# Mutating a nanobody against a bacterial toxin

The target was a toxin from Gammaproteobacteria: MATKGLVVSPAARDDLAKIYQYGLMEWGEFRSGQYLEKIKSQFWLLVDQINIGVACPDVLPDARKIVVGRHVIFYRQRDDVVQVIRVLHSRQDVHRNLG

The starting nanobody, numbered sequentially along its chain: QVQLQESGGGLVQAGGSLRLSCAASGRTFSIDDTGWFRQAPGKEREFVAAIARYGGVTKYVDSVKGRFTISRDNSKNTVYLEMNSLKPEDTAVYYCGAGNIFRVIFADPSDYDYWGQGTQVTVSS

In silico complex, binder last:
């Protein structure tokens, strides 16, 4: 089922900036930019196919998650929009960061 | 400062084609995603298409899928919107916008930091 929009939370936008900054230091501008575009491409896919991620009720009652690269996108549906909650590294403690 | 200039608008009969250009100039033309928006008289500005800076990722509003193609020529700092099979309801002022890849995620005009002046597209029946 396709949704009609995408909202990225302030915390998730901050997550993206940190991901880019880390990548800039490690891989340089071009590779870090491509990685960010990969994550954003996944956001666009979620708008069309919101249910492709795995439900994670232990984290949040109505949240789902999906892996992209070394990160996990946590998201949920609010009304007709996909709300991106956080984008966390796969090694991060989800409960501490979402808590 | 970054400046965006649209061109290529005009009057065309229904079923016809136009190619819009969004040329970027200025001292700092850095990491930017680019989008096309349009505004018909009495209506709000609506998203048409966007193209990512590096990966060629594109997104279109459903009403233009299959008819419009967004593309990018980084050697000319120009983004194009090829519009085919034009309909009277495509009549609008078309604006290009650009913004930082951290901010521009989708079809929200508030994510775009720079805007052109617009180019008129008029499709007659």
């Amino acid at each position: 089922m396709a949704t009609k929009g995408l909202v990225v939370s302030p915390a998730a936008r901050d997550d993206l900036a940190k991901i880019y900054q880390y990548g800039l230091m490690e891989w340089g501008e071009f590779r870090s930019g491509q990685y960010l575009e990969k994550i954003k491409s996944q956001f666009w896919l979620l708008v069309d196919q919101i249910n492709i991620g795995v439900a994670c009720p232990d984290v949040l009652p109505d949240a789902r998650k999906i892996v992209v690269g070394r990160h996990v996108i946590f998201y949920r549906q609010r009304d007709d929009v996909v709300q991106v909650i956080r984008v966390l590294h796969s090694r991060q403690d989800v409960h501490r960061n979402l808590g | 400062q970054v400046q965006l200039q649209e061109s290529g608008g005009g009057l065309v009969q229904a079923g016809g084609s136009l190619r819009l250009s969004c040329a970027a100039s200025g001292r700092t033309f850095s990491i930017d995603d680019t989008g096309w928006f349009r505004q018909a008289p009495g209506k709000e500005r609506e998203f048409v298409a966007a193209i990512a800076r590096y990966g060629g990722v594109t997104k279109y509003v459903d009403s233009v899928k299959g008819r419009f193609t967004i593309s990018r020529d980084n050697s000319k700092n120009t983004v194009y919107l090829e519009m085919n099979s034009l309909k009277p309801e495509d009549t609008a002022v078309y604006y290009c916008g650009a913004g930082n890849i951290f901010r521009v995620i989708f079809a929200d005009p508030s994510d775009y930091d720079y805007w052109g002046q617009g180019t008129q597209v008029t499709v007659s029946s």

All structures and binding changes here were computed, not measured, and reflect how a predictive model rated each variant's interface.

## 1. F106P and D111E

We began with two mutations in the nanobody's CDR3, F106P and D111E, which together were predicted to be very harmful. F106 had rested against the toxin's L6, and D111 had formed a salt bridge with its R13. The variant could not be placed reliably. Proline may have distorted the loop, but we could not separate the two effects.

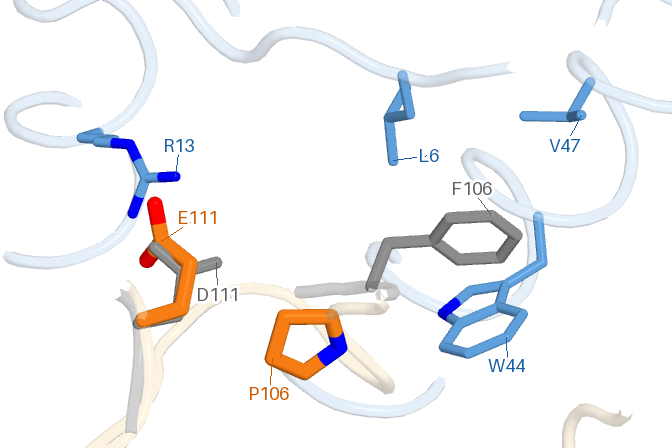
F106P and D111E laid onto the parent's pose near toxin L6 and R13, with old side chains gray, new ones orange and target residues blue. The close-ups each come from a single predicted structure, whose polar contacts are dashed; the text follows the consensus of the predictions, so the two can differ.

## 2. F102V

With F102V in CDR3, computed binding went up, and this variant became the parent sequence. Valine touched the same toxin helix residues as phenylalanine, A17 and Y20, while the nanobody's V57 lost contact with toxin S41. A smaller hydrophobic group evidently sufficed, though the contacts did not explain the gain.

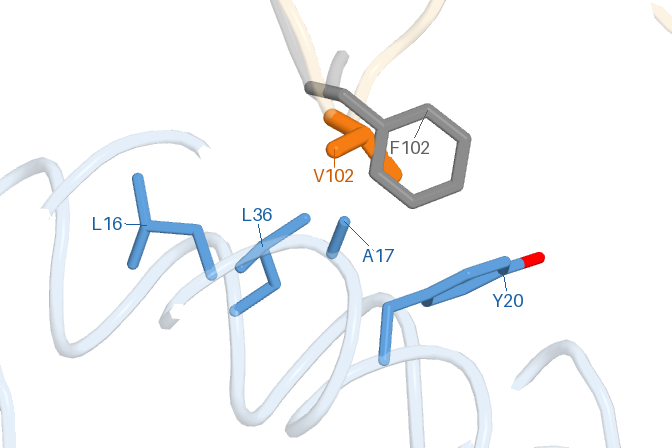
F102V beside toxin L16, A17, Y20 and L36.

## 3. R103G

One residue along, R103G was predicted to impair binding severely. Arginine had made a backbone hydrogen bond with toxin R13, and with glycine no dependable pose emerged. Why would a backbone contact need a side chain? Glycine is unusually flexible, so it may have loosened this stretch of CDR3.

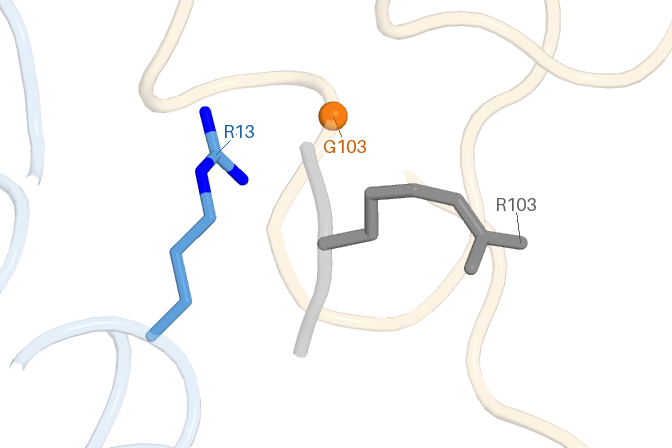
R103G laid onto the parent's pose, next to toxin R13.

## 4. G55N

In CDR2, G55N left predicted binding essentially unchanged, so we kept the parent sequence. Asparagine preserved the backbone hydrogen bond to toxin E37 and also leaned against that residue, while the nanobody's I101 gained contacts with toxin G33 and E37. There was room for a side chain, but the extra packing brought no clear benefit.

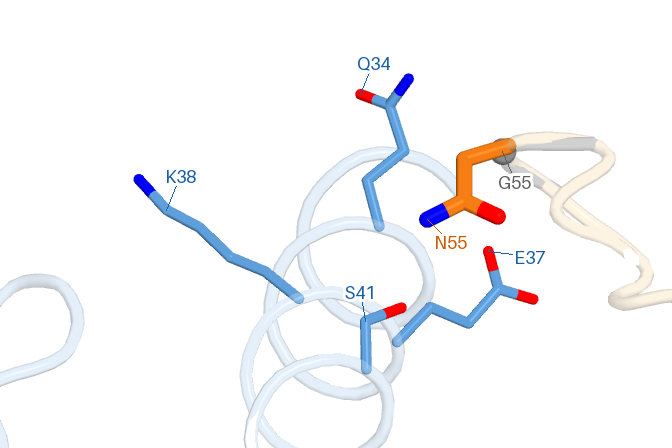
G55N near toxin Q34, E37, K38 and S41.

## 5. D33G

D33G, in CDR1, was predicted to be harmful and was dropped. The aspartate had formed a salt bridge with toxin K40 while sitting near the like-charged E37. Glycine made no lasting contact, and the nanobody's Y54 stopped packing against toxin E29. The attraction to K40 had probably outweighed the repulsion.

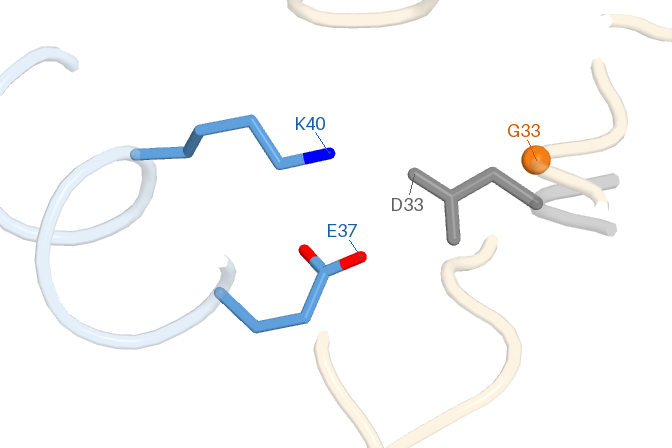
D33G opposite toxin E37 and K40.

## 6. G55S and I105N

This step combined G55S in CDR2 with I105N in CDR3. Predicted binding was improved, and both entered the parent sequence. Serine kept the backbone hydrogen bond to toxin E37 and added another, as suits a hydroxyl facing a carboxylate. I105 had touched toxin V8 and F43 and made a backbone hydrogen bond with W44; asparagine simply lay against W44.

The nanobody also shifted, and its D32 took over from D33 in the salt bridge to toxin K40. Neither mutation could be credited alone.

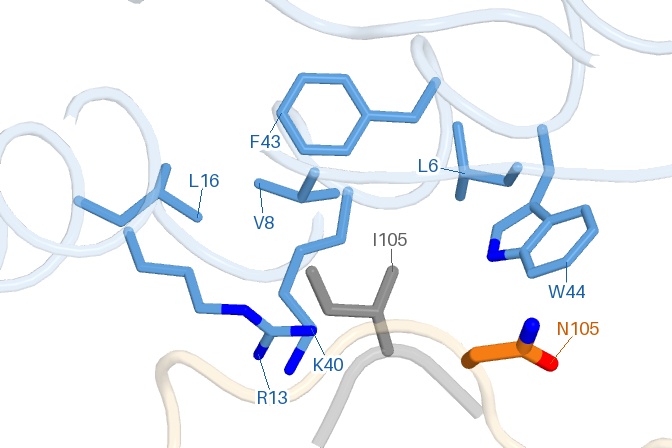
I105N with toxin residues including V8, F43 and W44.

## 7. R103Y

With R103Y, computed binding fell sharply. In the shifted pose, R103 had made a backbone hydrogen bond with toxin K40 and sat near the positively charged R13. Tyrosine removed that repulsion and packed against R13, but the bond to K40 disappeared. The nanobody's I101 also lost toxin L36, and V102 its backbone bond to R13, suggesting that in this sequence tyrosine unsettled the neighboring loop.

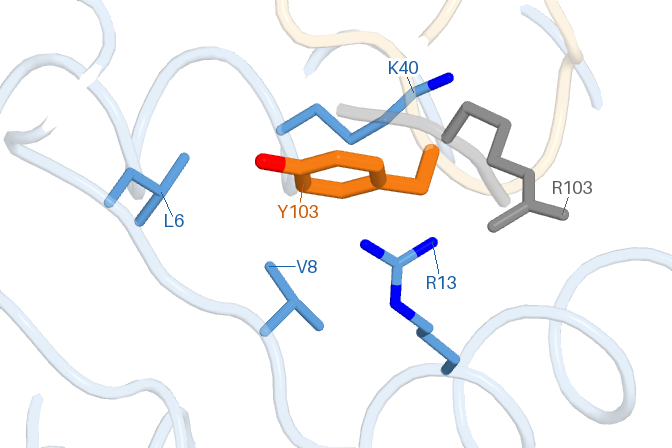
R103Y among toxin L6, V8, R13 and K40.

## 8. G99E

G99E, early in CDR3, was predicted to be harmless, and the parent sequence stayed as it was. Neither glycine nor glutamate consistently reached the toxin. The nanobody's V102 lost its backbone hydrogen bond to toxin R13, so that bond alone seemed dispensable.

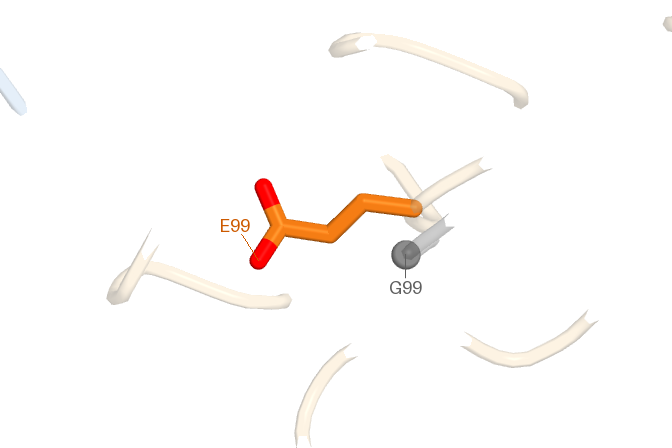
G99E, with no toxin residue close enough to draw.

## 9. D33Y

Back in CDR1, D33Y greatly reduced predicted binding. By now the aspartate only grazed toxin K40, yet the tyrosine variant had no convincing placement on the target. The ring may have been hard to accommodate, or the aspartate may have mattered more than its faint contact implied.

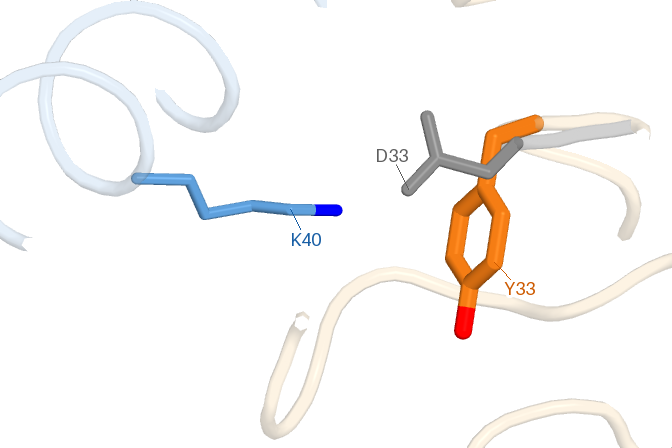
D33Y laid onto the parent's pose, near toxin K40.

## 10. D33V

D33V was predicted to be very harmful as well. Valine found no stable partner on the toxin, the pose moved, and the nanobody's D32 and V102 lost contacts with toxin E37 and R13, respectively. With glycine, tyrosine and valine all unfavorable, bulk alone was a poor explanation. Aspartate probably supplied useful charge near K40 or supported the loop's shape.

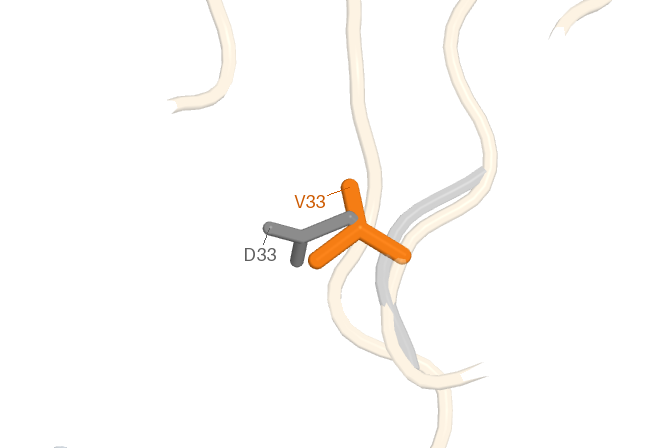
D33V with the parent nanobody laid onto the new pose, and no toxin residue close enough to draw.

## 11. S30G

S30G, also in CDR1, was predicted to be helpful and joined the parent sequence. Serine had made no persistent contact, and glycine only brushed toxin Y20 and E29. Such light contacts hardly explained the improvement. Perhaps glycine's backbone freedom let the loop settle more comfortably against the toxin.

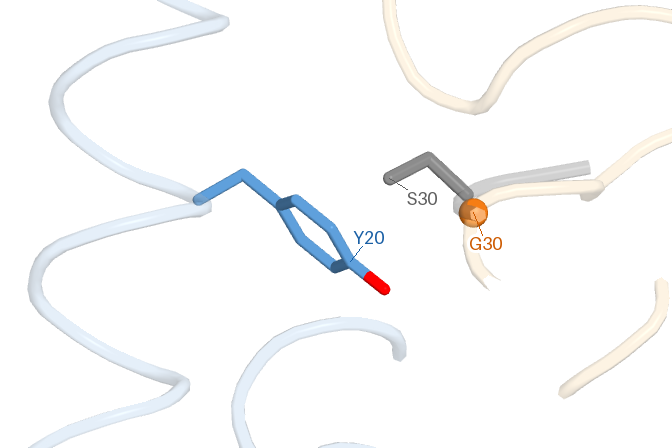
S30G near toxin Y20.

## 12. V102F

V102F restored the original phenylalanine, and computed binding stayed about level, so valine remained. Valine had touched toxin R13, L16 and A17, with a backbone hydrogen bond to R13. The ring gave up R13 but reached Y20 and L36, apparently an even trade. Valine's advantage in step 2 thus seemed to depend on the surrounding sequence and pose.

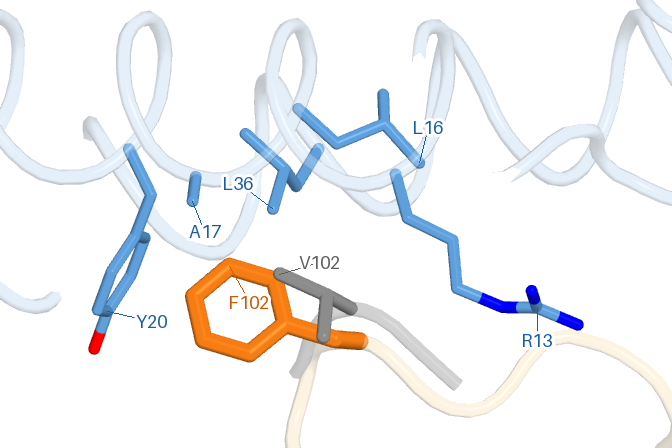
V102F among toxin R13, L16, A17, Y20 and L36.

## 13. V102F and R103Y

Pairing V102F with R103Y left predicted binding about the same, and neither was adopted. F102 contacted toxin L16, A17, Y20 and L36 and kept the backbone bond to R13, while Y103 kept the one to K40.

Recall that tyrosine had lost that bond in step 7. Here it was tolerated, but both F102 and G30 differed from that earlier variant, so we could not say which made the difference.

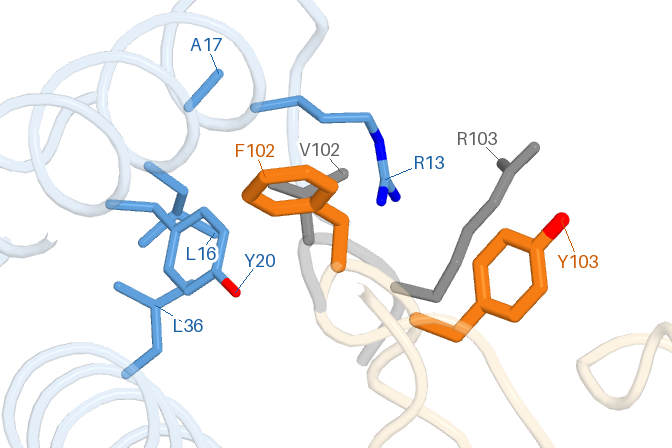
V102F and R103Y with toxin R13, L16, A17, Y20 and L36.

## 14. D32N and I101W

D32N in CDR1 and I101W in CDR3 were together predicted to impair binding strongly. Asparagine still touched toxin E37 but could not form the salt bridge with K40. Isoleucine had lain against toxin Y20 and L36; tryptophan left L36 and spread onto L16 and A17, while the nanobody's V102 lost its packing against R13 and L16.

The large ring may have crowded its neighbor, although the mutations were not tested separately. A regained salt bridge from D111 to toxin R13 did not compensate.

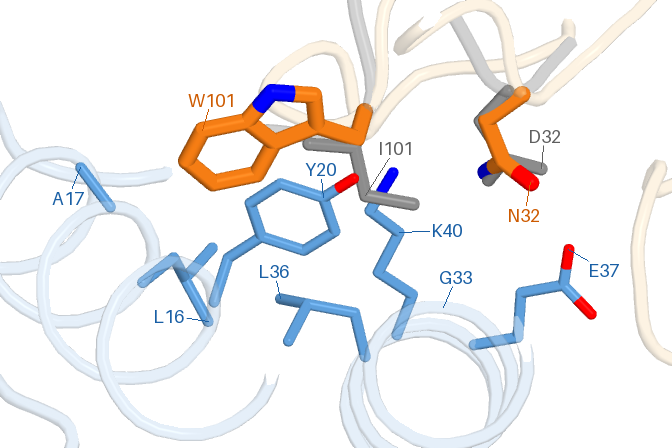
I101W and D32N with toxin residues including L16, Y20, L36, E37 and K40.

## 15. R103N

R103N was predicted to be harmless, but was not carried forward. Asparagine retained the backbone hydrogen bond to toxin K40 and replaced the like-charge encounter with R13 by a hydrogen bond. Across the substitutions here, keeping the backbone in place appeared to matter more than charge.

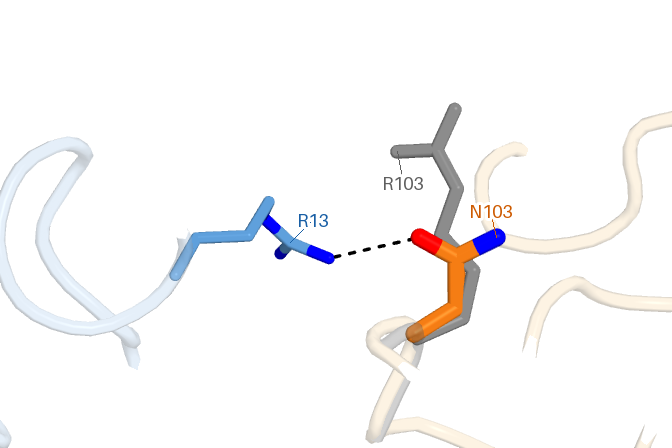
R103N beside toxin R13.

## 16. Y54L and I101F

With Y54L in CDR2 and I101F in CDR3, computed binding went down steeply. Y54 had covered toxin E29, F30, G33, Q34 and E37, hydrogen bonding to E29, while I101 had fitted against Y20 and L36. No trustworthy pose remained. Leucine lacks tyrosine's flat ring and hydroxyl, and phenylalanine is bulkier than isoleucine, so either could have been responsible.

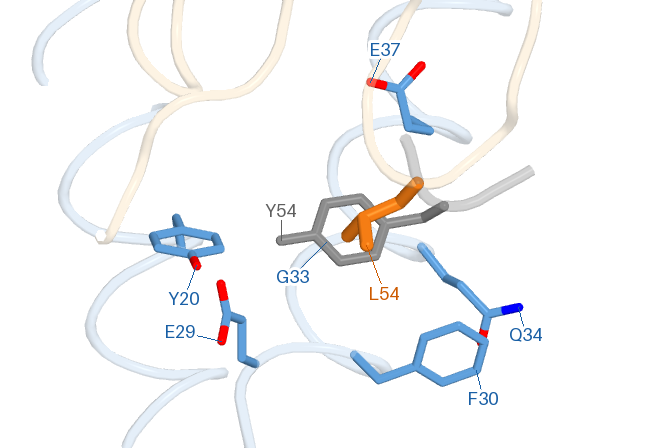
Y54L near toxin Y20, E29, F30, G33, Q34 and E37.

## 17. N105F

N105F, in CDR3, reduced predicted binding by a large margin. Asparagine had touched only toxin W44, whereas phenylalanine reached V8, R13, L16, K40 and F43 and made a backbone bond to W44. But the pose shifted: the nanobody's D33 paired with toxin K40 again, and its F29 lost toxin L24 and E29. Like the original isoleucine, this hydrophobic residue occupied the patch around V8 and F43, perhaps at the expense of a better overall fit.

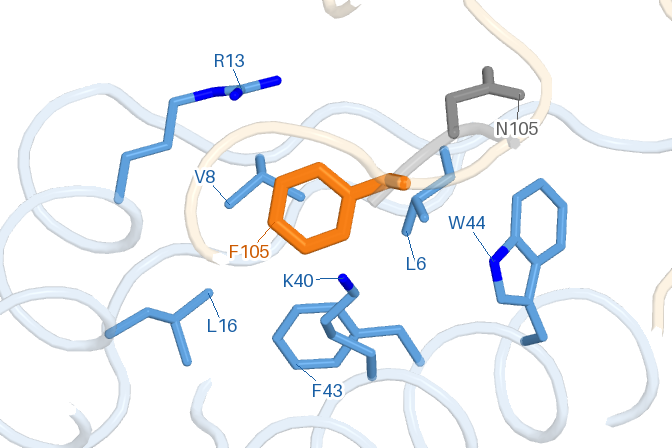
N105F with toxin residues including V8, L16, F43 and W44.

## 18. D32G

After D32G in CDR1, predicted binding was roughly unchanged, and the parent sequence stood. Glycine gave up the salt bridge with toxin K40 and the packing against E37, but also escaped E37's negative charge, so the effects may have canceled. This hinted that the lost salt bridge was not the main problem in step 14.

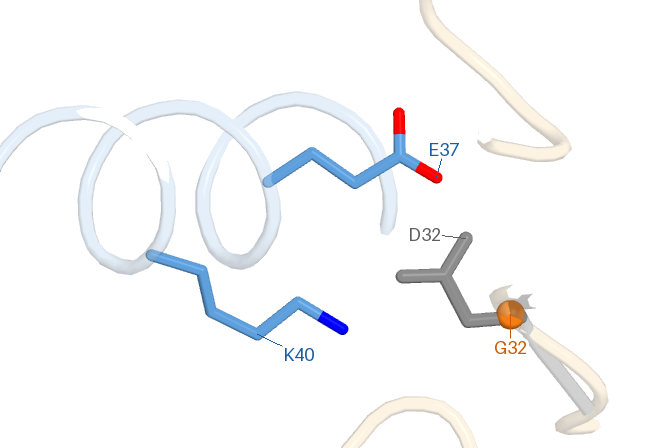
D32G opposite toxin E37 and K40.

## What the predictions favored

The best design came from step 11 and carried S30G, G55S, F102V and I105N. Its predicted binding was far better than the starting nanobody's, with a confidently modelled interface.

Its sequence: QVQLQESGGGLVQAGGSLRLSCAASGRTFGIDDTGWFRQAPGKEREFVAAIARYSGVTKYVDSVKGRFTISRDNSKNTVYLEMNSLKPEDTAVYYCGAGNIVRVNFADPSDYDYWGQGTQVTVSS

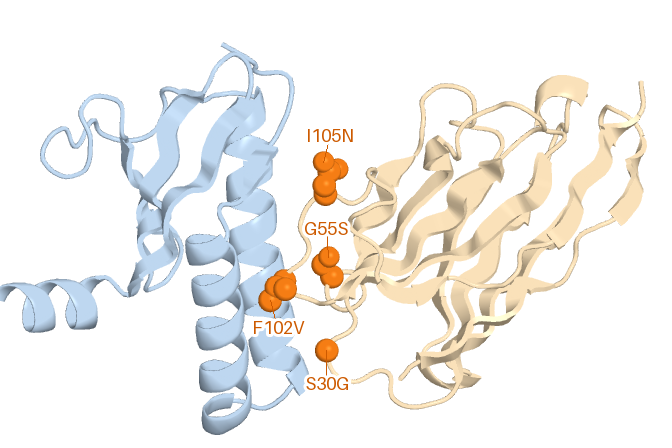
The final complex, with the toxin pale blue, the nanobody pale orange and side chains that differ from the start as orange spheres.

So what did this toxin want? In CDR2, the predictions favored Y54 lying along the helix from toxin E29 to E37, with a small polar residue at 55 hydrogen bonding to E37. The nanobody's R53 added a salt bridge to toxin E29. In CDR1, they favored glycine at 30 and aspartate at 33, with F29 resting on toxin L24 and E29, while D32 was replaceable.

In CDR3, the favored arrangement put I101 against toxin Y20 and L36, valine or phenylalanine at 102 against L16 and A17, and V104 against L6, V8 and F43. Arginine or asparagine at 103 held the backbone bond to toxin K40, while the polar N105 and aromatic F106 lay on W44.

The predictions argued against replacing the nanobody's D33, against glycine at 103 and against phenylalanine at 105, while tyrosine at 103 depended on context. Aromatic residues at 101, leucine at 54 and proline at 106 were suspect, though seen only in double mutations. Above all, extra contacts at one position did not improve computed binding when the surrounding loops lost their fit.